# Side-chain substitutions in a minibinder against a Cardiobacterium TfoX domain protein

The target was a TfoX N-terminal domain-containing protein from Cardiobacterium.

Target sequence: MTDTVLIDRIRTALAGEIDIREVNMFGGLAFMVREHILACVAIAKSTLLLRVAPADHAHYLQQTGISPAEMGAGCRMGAGWINLAHSIITSDADLYRWLDIALTHNRSLPPKTPRKRGKS

Starting minibinder: DEEEFLEVLEGYSEAEREMMLELYRANRKKFHKLMDKLGIRDPRERAQKIAEIIEKMMKRFFGANQ

Predicted complex (target, then binder):
């Protein structure tokens, strides 16, 4: 089984958003909104990596099915990066709620600027 | 240091650069401790090796082990 069902579900959930780009990375798919990573799907796996407010990181990790983004050798992504097991996003209502949480954080991020003027 | 790492990241896509940079920043001390253990001292070589390690970690996390 492929991860195309989850990807299509995310595309549907984000259909109303402006400035969406899908980018392949490391064998997975990143959904970029306002040029910031919103969510990442491991195409060979059934998990969803979300970017949420760092202040809420510890709160979300208390929930069953949410874990840190462990990258191996004791290294993990920083606060705000949470990994969601498939079991907590099987319904579209749950998926849409989590994506809305990620979008709320995304909207708080500064716009991407091409380059700072006093530096090359 | 981070400037050397940013230069190495220029070979990666925008999304890849963001992920790799975030992982590097969150674990900077661990990566540089590993470089000390490997005896890699040149800043450019350290940055290149750290990027290689991070890329392998990301591929394992997101992709198949092929």
């Amino acid at each position: 089984m492929t991860d195309t069902v989850l990807i299509d579900r995310i595309r549907t959930a984000l259909a109303g958003e402006i400035d969406i780009r899908e980018v392949n990375m490391f064998g997975g798919l990143a959904f970029m909104v306002r040029e910031h990573i919103l969510a990442c799907v491991a195409i060979a796996k059934s998990t969803l990596l979300l970017r949420v407010a760092p202040a809420d990181h510890a709160h979300y990790l208390q929930q069953t099915g949410i874990s840190p983004a462990e990258m191996g050798a004791g290294c993990r992504m920083g606060a705000g990066w949470i990994n969601l097991a498939h079991s907590i996003i099987t319904s579209d209502a749950d998926l849409y709620r989590w994506l809305d949480i990620a979008l709320t954080h995304n909207r708080s991020l500064p716009p991407k600027t091409p380059r700072k003027r006093g530096k090359s | 240091d981070e400037e050397e790492f940013l230069e190495v990241l220029e070979g990666y896509s925008e999304a890849e650069r963001e992920m790799m940079l975030e992982l590097y920043r969150a674990n900077r001390k661990k990566f540089h401790k590993l470089m000390d253990k490997l005896g890699i001292r040149d800043p450019r070589e350290r940055a290149q090796k750290i990027a290689e390690i991070i890329e392998k970690m990301m591929k394992r996390f997101f992709g198949a082990n092929q």

All structures and binding effects described here were predicted by computation, and none is an experimental finding.

## The nonpolar surface and the backbone at target Ile37

The first step, F62M, replaced a helix 3 phenylalanine that lay against target Met25, Phe26, Cys40, Ala42 and Leu49. The predicted grip neither tightened nor loosened, and the starting design remained the reference. Met62 kept Phe26 and Cys40, reached Gly28 and formed a main-chain hydrogen bond with Ile43. A flexible nonpolar chain could apparently stand in for the ring.

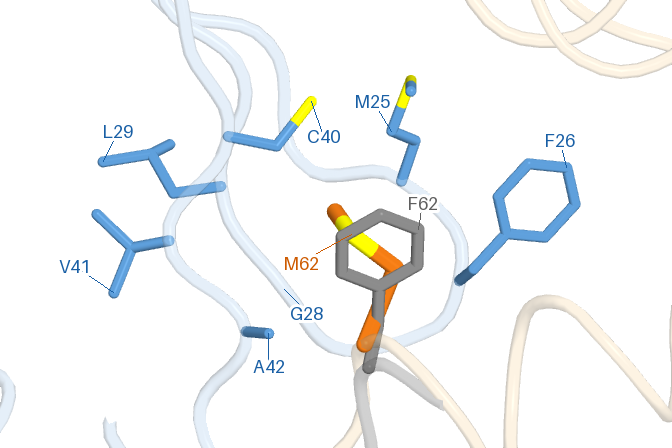
F62M beside target Met25, Phe26 and Cys40, with the old side chain gray, the new one orange and target residues blue. Only one of the repeated predictions is pictured each time, with dashes for its possible hydrogen bonds; the text counts only contacts that most of the models share.

Next came M19L/F61Y. Binder Met19, on helix 2, had touched target Met25, Ile37, Met77 and Trp81, while Phe61 had touched Ala69 and Met71 and made a backbone hydrogen bond to Lys45. The pair seemed to help predicted binding and became the reference. Leu19 exchanged Met77 for Phe26 and Cys40. Tyr61 lost the Lys45 bond but reached Glu70 and hydrogen-bonded to Asn83, and binder Glu22 lost its salt bridge to target Arg51. Either a snugger leucine or the added hydroxyl could explain the gain, since neither was tested alone.

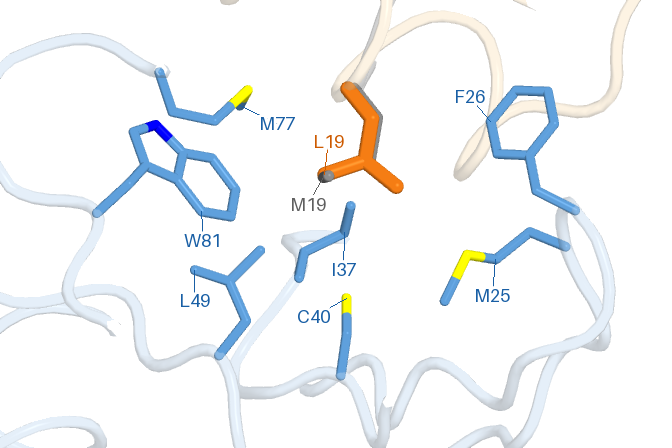
M19L with target Met25, Phe26, Ile37, Cys40, Met77 and Trp81.

E18Q altered a helix 2 glutamate that rested on target Ile37, hydrogen-bonded to its backbone and paired with Arg51. This substitution improved computed binding and was carried into the reference. Gln18 gave up the salt bridge, kept both Ile37 interactions and added a hydrogen bond to the backbone of Glu35. Unlike a carboxylate, an amide can donate hydrogen bonds to backbone carbonyls, which probably suited this site.

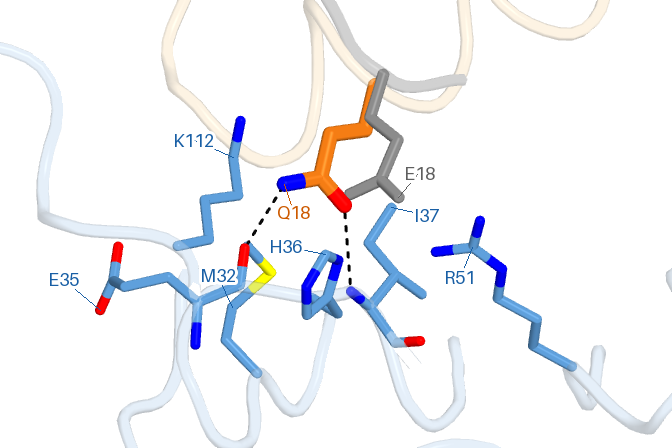
E18Q with target Glu35, Ile37 and Arg51.

## The charged rim and the helix 3 contacts

Binder Glu14, early in helix 2, touched target Met32 and formed a salt bridge with Lys112. E14S left an equally good predicted binder and was not kept. The serine only grazed Arg21 and Met32, while binder Glu22 regained its bridge to target Arg51. The Lys112 pairing was therefore probably dispensable, or its loss was offset.

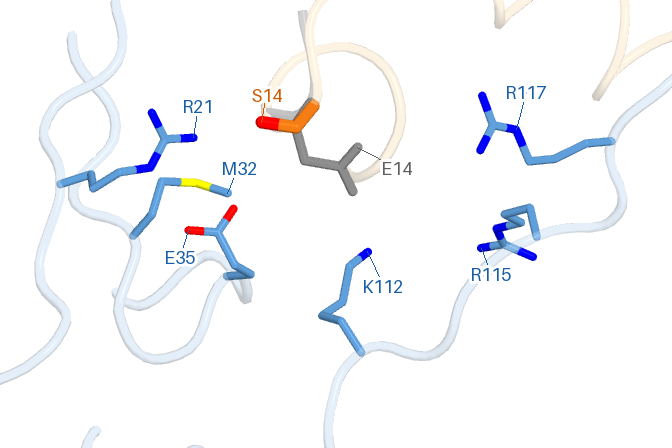
E14S with target Arg21, Met32 and Lys112.

E10T/F62I removed a helix 1 glutamate paired with target Arg115, together with the ring spanning target Met25, Phe26, Cys40, Ala42 and Leu49. The modelled grip loosened, so the reference stood. Thr10 found no lasting partner. Ile62 touched Phe26 and Gly28 and made the main-chain bond to Ile43, but missed the rest of the patch. The lost salt bridge, a poor fit of the β-branched isoleucine, or both may have been responsible.

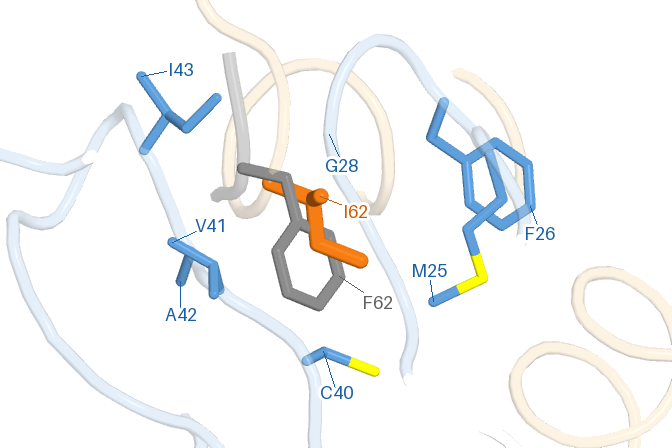
F62I with target Met25, Phe26, Gly28, Cys40 and Ala42.

E14D shortened the binder acid that met target Met32 and Lys112. The change seemed to do nothing for predicted binding and was set aside. Asp14 still touched Met32 but paired with Arg21 instead, close to the like charge of Glu35. With several basic target residues nearby, one partner seemed as serviceable as another.

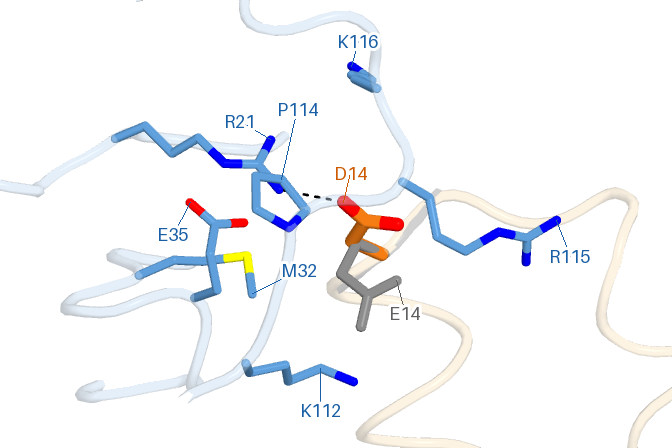
E14D with target Arg21, Met32, Glu35 and Lys112.

M58F replaced a helix 3 methionine lying against target Phe26 and Met71. It neither helped nor hurt computed binding, and the reference was unchanged. The ring kept both partners and added Met77, though binder Tyr61 lost target Glu70 amid other small shifts. The site evidently had room for more bulk without rewarding it.

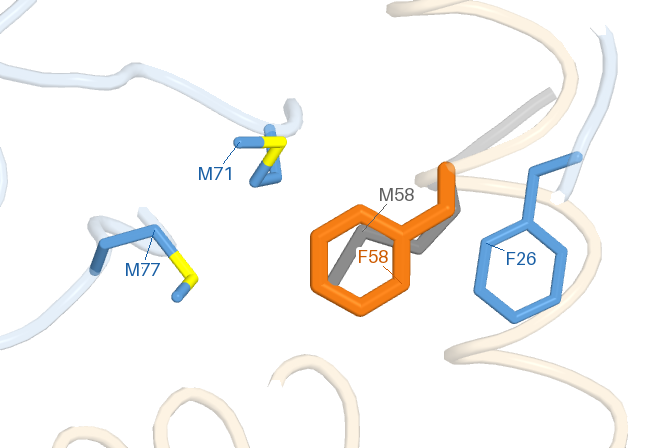
M58F with target Phe26, Met71 and Met77.

A15Y/F62A enlarged one binder residue and truncated another. Ala15 had sat against target Val23, Met25, Met32 and Ile37, and Phe62 had covered the patch around Cys40 and Leu49. The result was a much weaker predicted binder, which was discarded. Tyr15 hydrogen-bonded to target Arg21 and Glu35 but lost Ile37, and Ala62 retained only Phe26 while gaining the Ile43 main-chain bond. Binder Leu19 and Leu23 also parted from target Cys40 and Cys75, respectively. Crowding at position 15 and a cavity at position 62 were both plausible causes, but could not be separated.

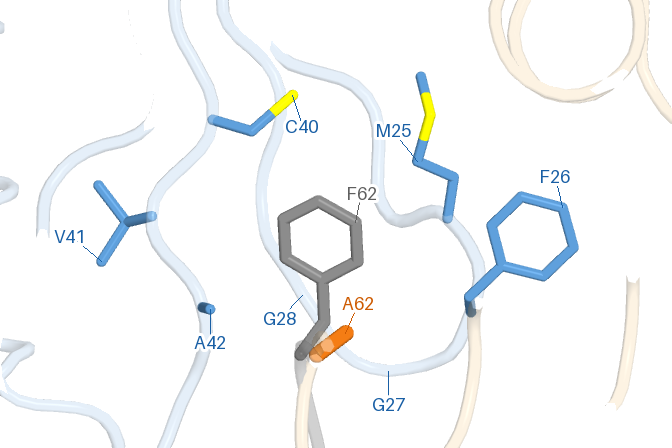
F62A with target Met25, Phe26, Cys40 and Ala42.

## The two ends of helix 2

F31H changed a binder ring whose sole partner was target Cys75. The predicted grip held steady, and the reference was retained. His31 only brushed the cysteine, suggesting that this peripheral contact contributed little.

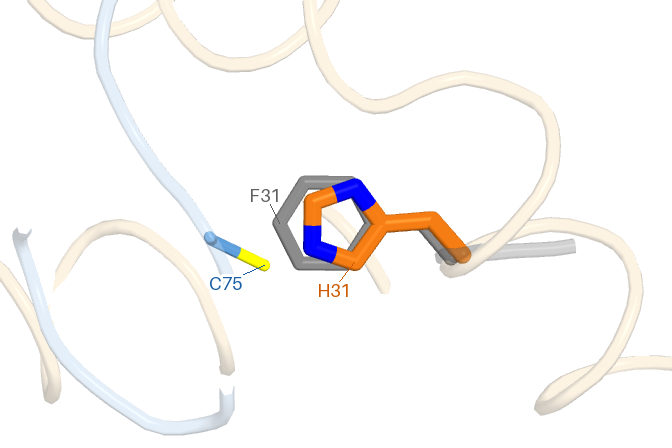
F31H with target Cys75.

A15E placed an acid where the binder's methyl group had nestled among target Val23, Met25, Met32 and Ile37. The change seemed to hurt predicted binding and was dropped. Glu15 formed a salt bridge with Arg21, but approached Glu35 and lost Met25 and Ile37. Binder Glu14 and Leu19 lost contacts too, the latter with target Cys40. As may also have happened with tyrosine, a larger polar side chain probably disturbed the close seating of the helix, and the new polar contact did not compensate.

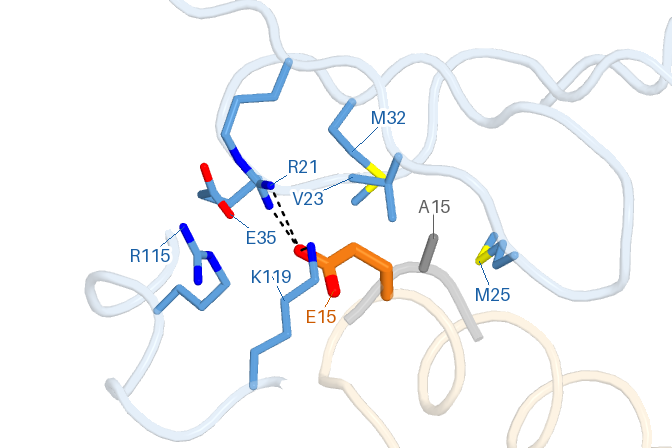
A15E with target Arg21, Val23, Met25, Met32 and Glu35.

Y12V affected a binder loop residue just before helix 2 that had no persistent target contact. Computed binding was essentially unaffected, and the reference stayed. Val12 likewise remained clear of the target, consistent with a position outside the interface.

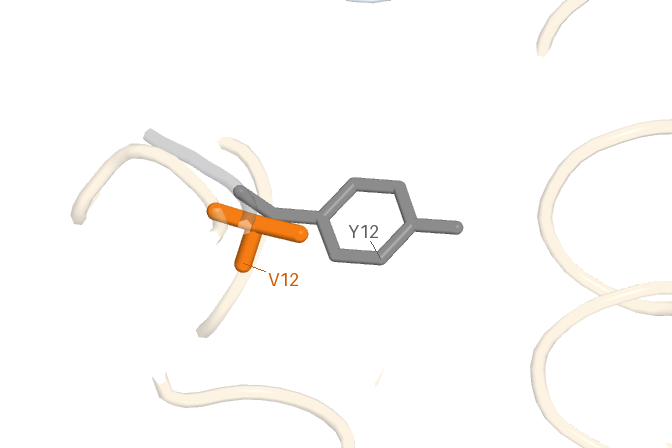
Y12V, with no target residue near enough to be drawn.

Binder Asn27 touched target Cys75 and hydrogen-bonded to the backbone of Arg76. N27E gave a binder of similar predicted strength and was not adopted. Glutamate reproduced both interactions, presumably because either side chain could accept a hydrogen bond from the main chain.

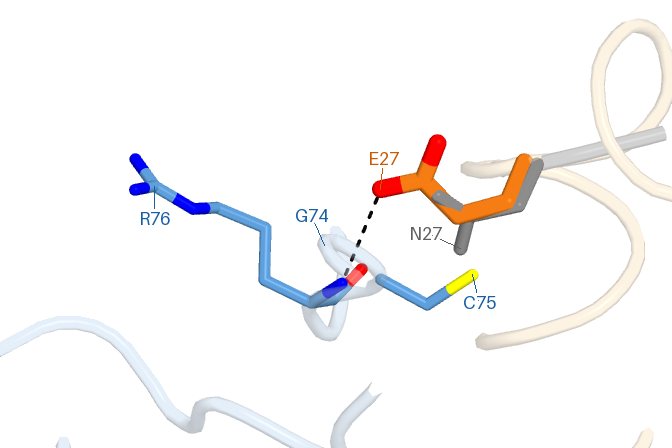
N27E with target Gly74, Cys75 and Arg76.

R17Y replaced a helix 2 arginine that had no stable partner on the target. The modelled grip was little altered, leaving the reference in place. Tyr17 leaned on target Arg115, which also engaged binder Tyr12 and Glu14. That arginine lay in a probably mobile tail, which may explain why the extra contacts brought no gain.

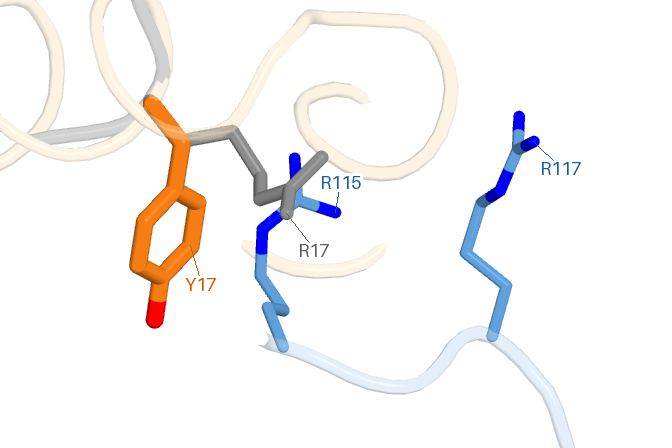
R17Y with target Arg115 and Arg117.

## Around target Met71, Phe26 and Arg51

M57K introduced a charge at a helix 3 position touching target Met71 and Cys75. It seemed to make no difference to predicted binding and was not retained. Lys57 kept both contacts, probably through its aliphatic stem, with the amine free to face solvent.

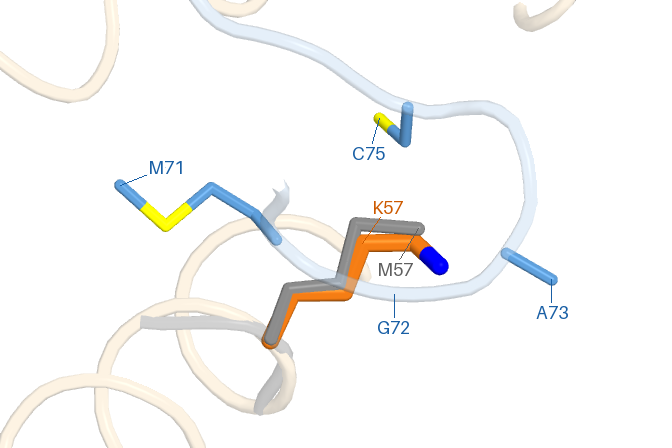
M57K with target Met71 and Cys75.

M58F/F62L changed two binder neighbours of target Phe26. Met58 had also touched Met71, and Phe62 had also touched Met25, Cys40, Ala42 and Leu49. The pair neither helped nor hurt computed binding, so the reference persisted. Phe58 again reached Met77, while Leu62 kept Phe26 and Ala42 and made the Ile43 main-chain bond. Binder Tyr61 picked up target Leu49. Leucine, like methionine, thus appeared adequate at position 62, although its neighbours may have compensated.

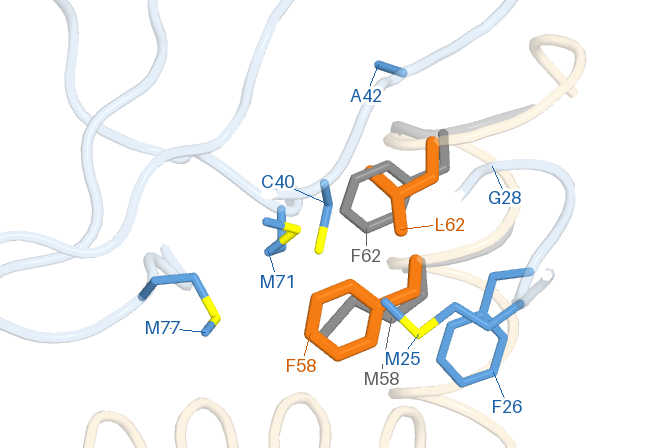
M58F/F62L with target Met25, Phe26, Ala42, Met71 and Met77.

M20V shortened a helix 2 residue that touched only target Phe26. The variant was an equally good predicted binder and did not displace the reference. Val20 preserved the contact and binder Tyr12 joined it, so a smaller nonpolar group seemed sufficient.

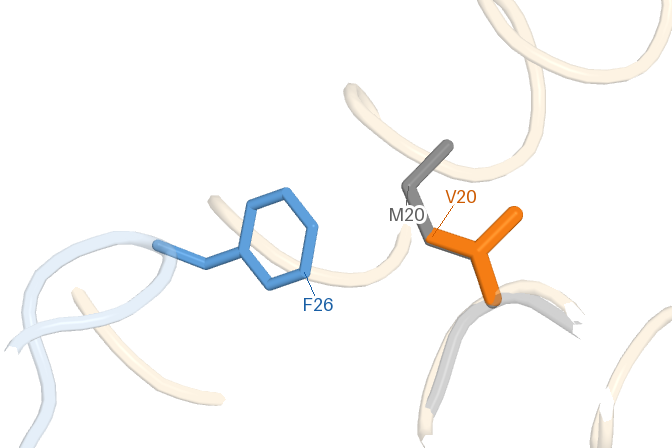
M20V with target Phe26.

E14D/Q18E shortened the binder acid at target Met32 and Lys112, and restored a charge where Gln18 had hydrogen-bonded to the backbones of target Glu35 and Ile37. The predicted grip neither tightened nor loosened, and the reference was kept. Asp14 paired with Arg21 and Arg115. Glu18 lost the Glu35 bond but kept the one to Ile37, and bridged to Arg51 and Lys112. Glutamine's earlier advantage therefore seemed to depend on context: with Asp14 engaged elsewhere, Lys112 may have been free to support a glutamate.

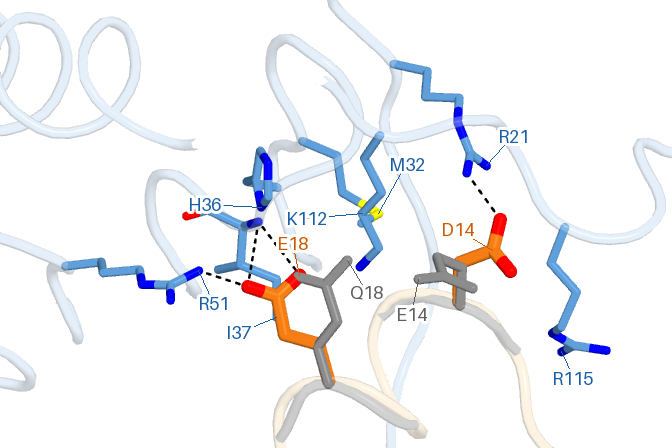
E14D/Q18E with target Arg21, Ile37, Arg51, Lys112 and Arg115.

## The interface as a whole

The best design overall carried E18Q/M19L/F61Y. It was predicted to bind better than the starting design, and its interface was modelled with confidence.

Final minibinder: DEEEFLEVLEGYSEAERQLMLELYRANRKKFHKLMDKLGIRDPRERAQKIAEIIEKMMKRYFGANQ

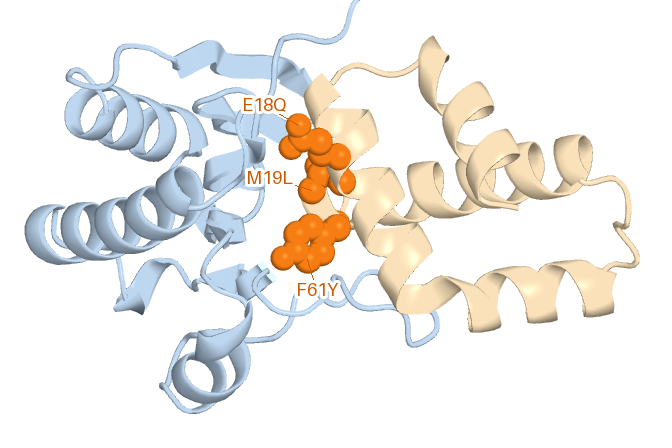
The final complex, with the target pale blue, the binder pale orange and the side chains that differ from the start as orange spheres.

The predictions favored a nonpolar face built from helices 2 and 3, covering target Met25, Phe26, Ile37, Cys40 and Met71. Binder position 15 suited a small residue such as alanine, and position 62 a substantial hydrophobe such as phenylalanine, methionine or, alongside Phe58, leucine. Leu19 and Tyr61 were favored as a pair, the first filling the centre and the second offering a hydroxyl to target Asn83. Binder Leu23, never varied, covered target Met71, Cys75, Arg76 and Met77. Position 18 called for hydrogen bonding to the target backbone at Ile37, with glutamine preferred when Glu14 was present.

Binder positions 12, 14, 17, 20, 27, 31, 57 and 58 tolerated the substitutions tried, and extra contacts there brought no predicted gain. The models argued against glutamate at position 15. Less certainly, because these were tested only in pairs, they also argued against tyrosine there, alanine or isoleucine at position 62, and removal of the binder Glu10 salt bridge to target Arg115.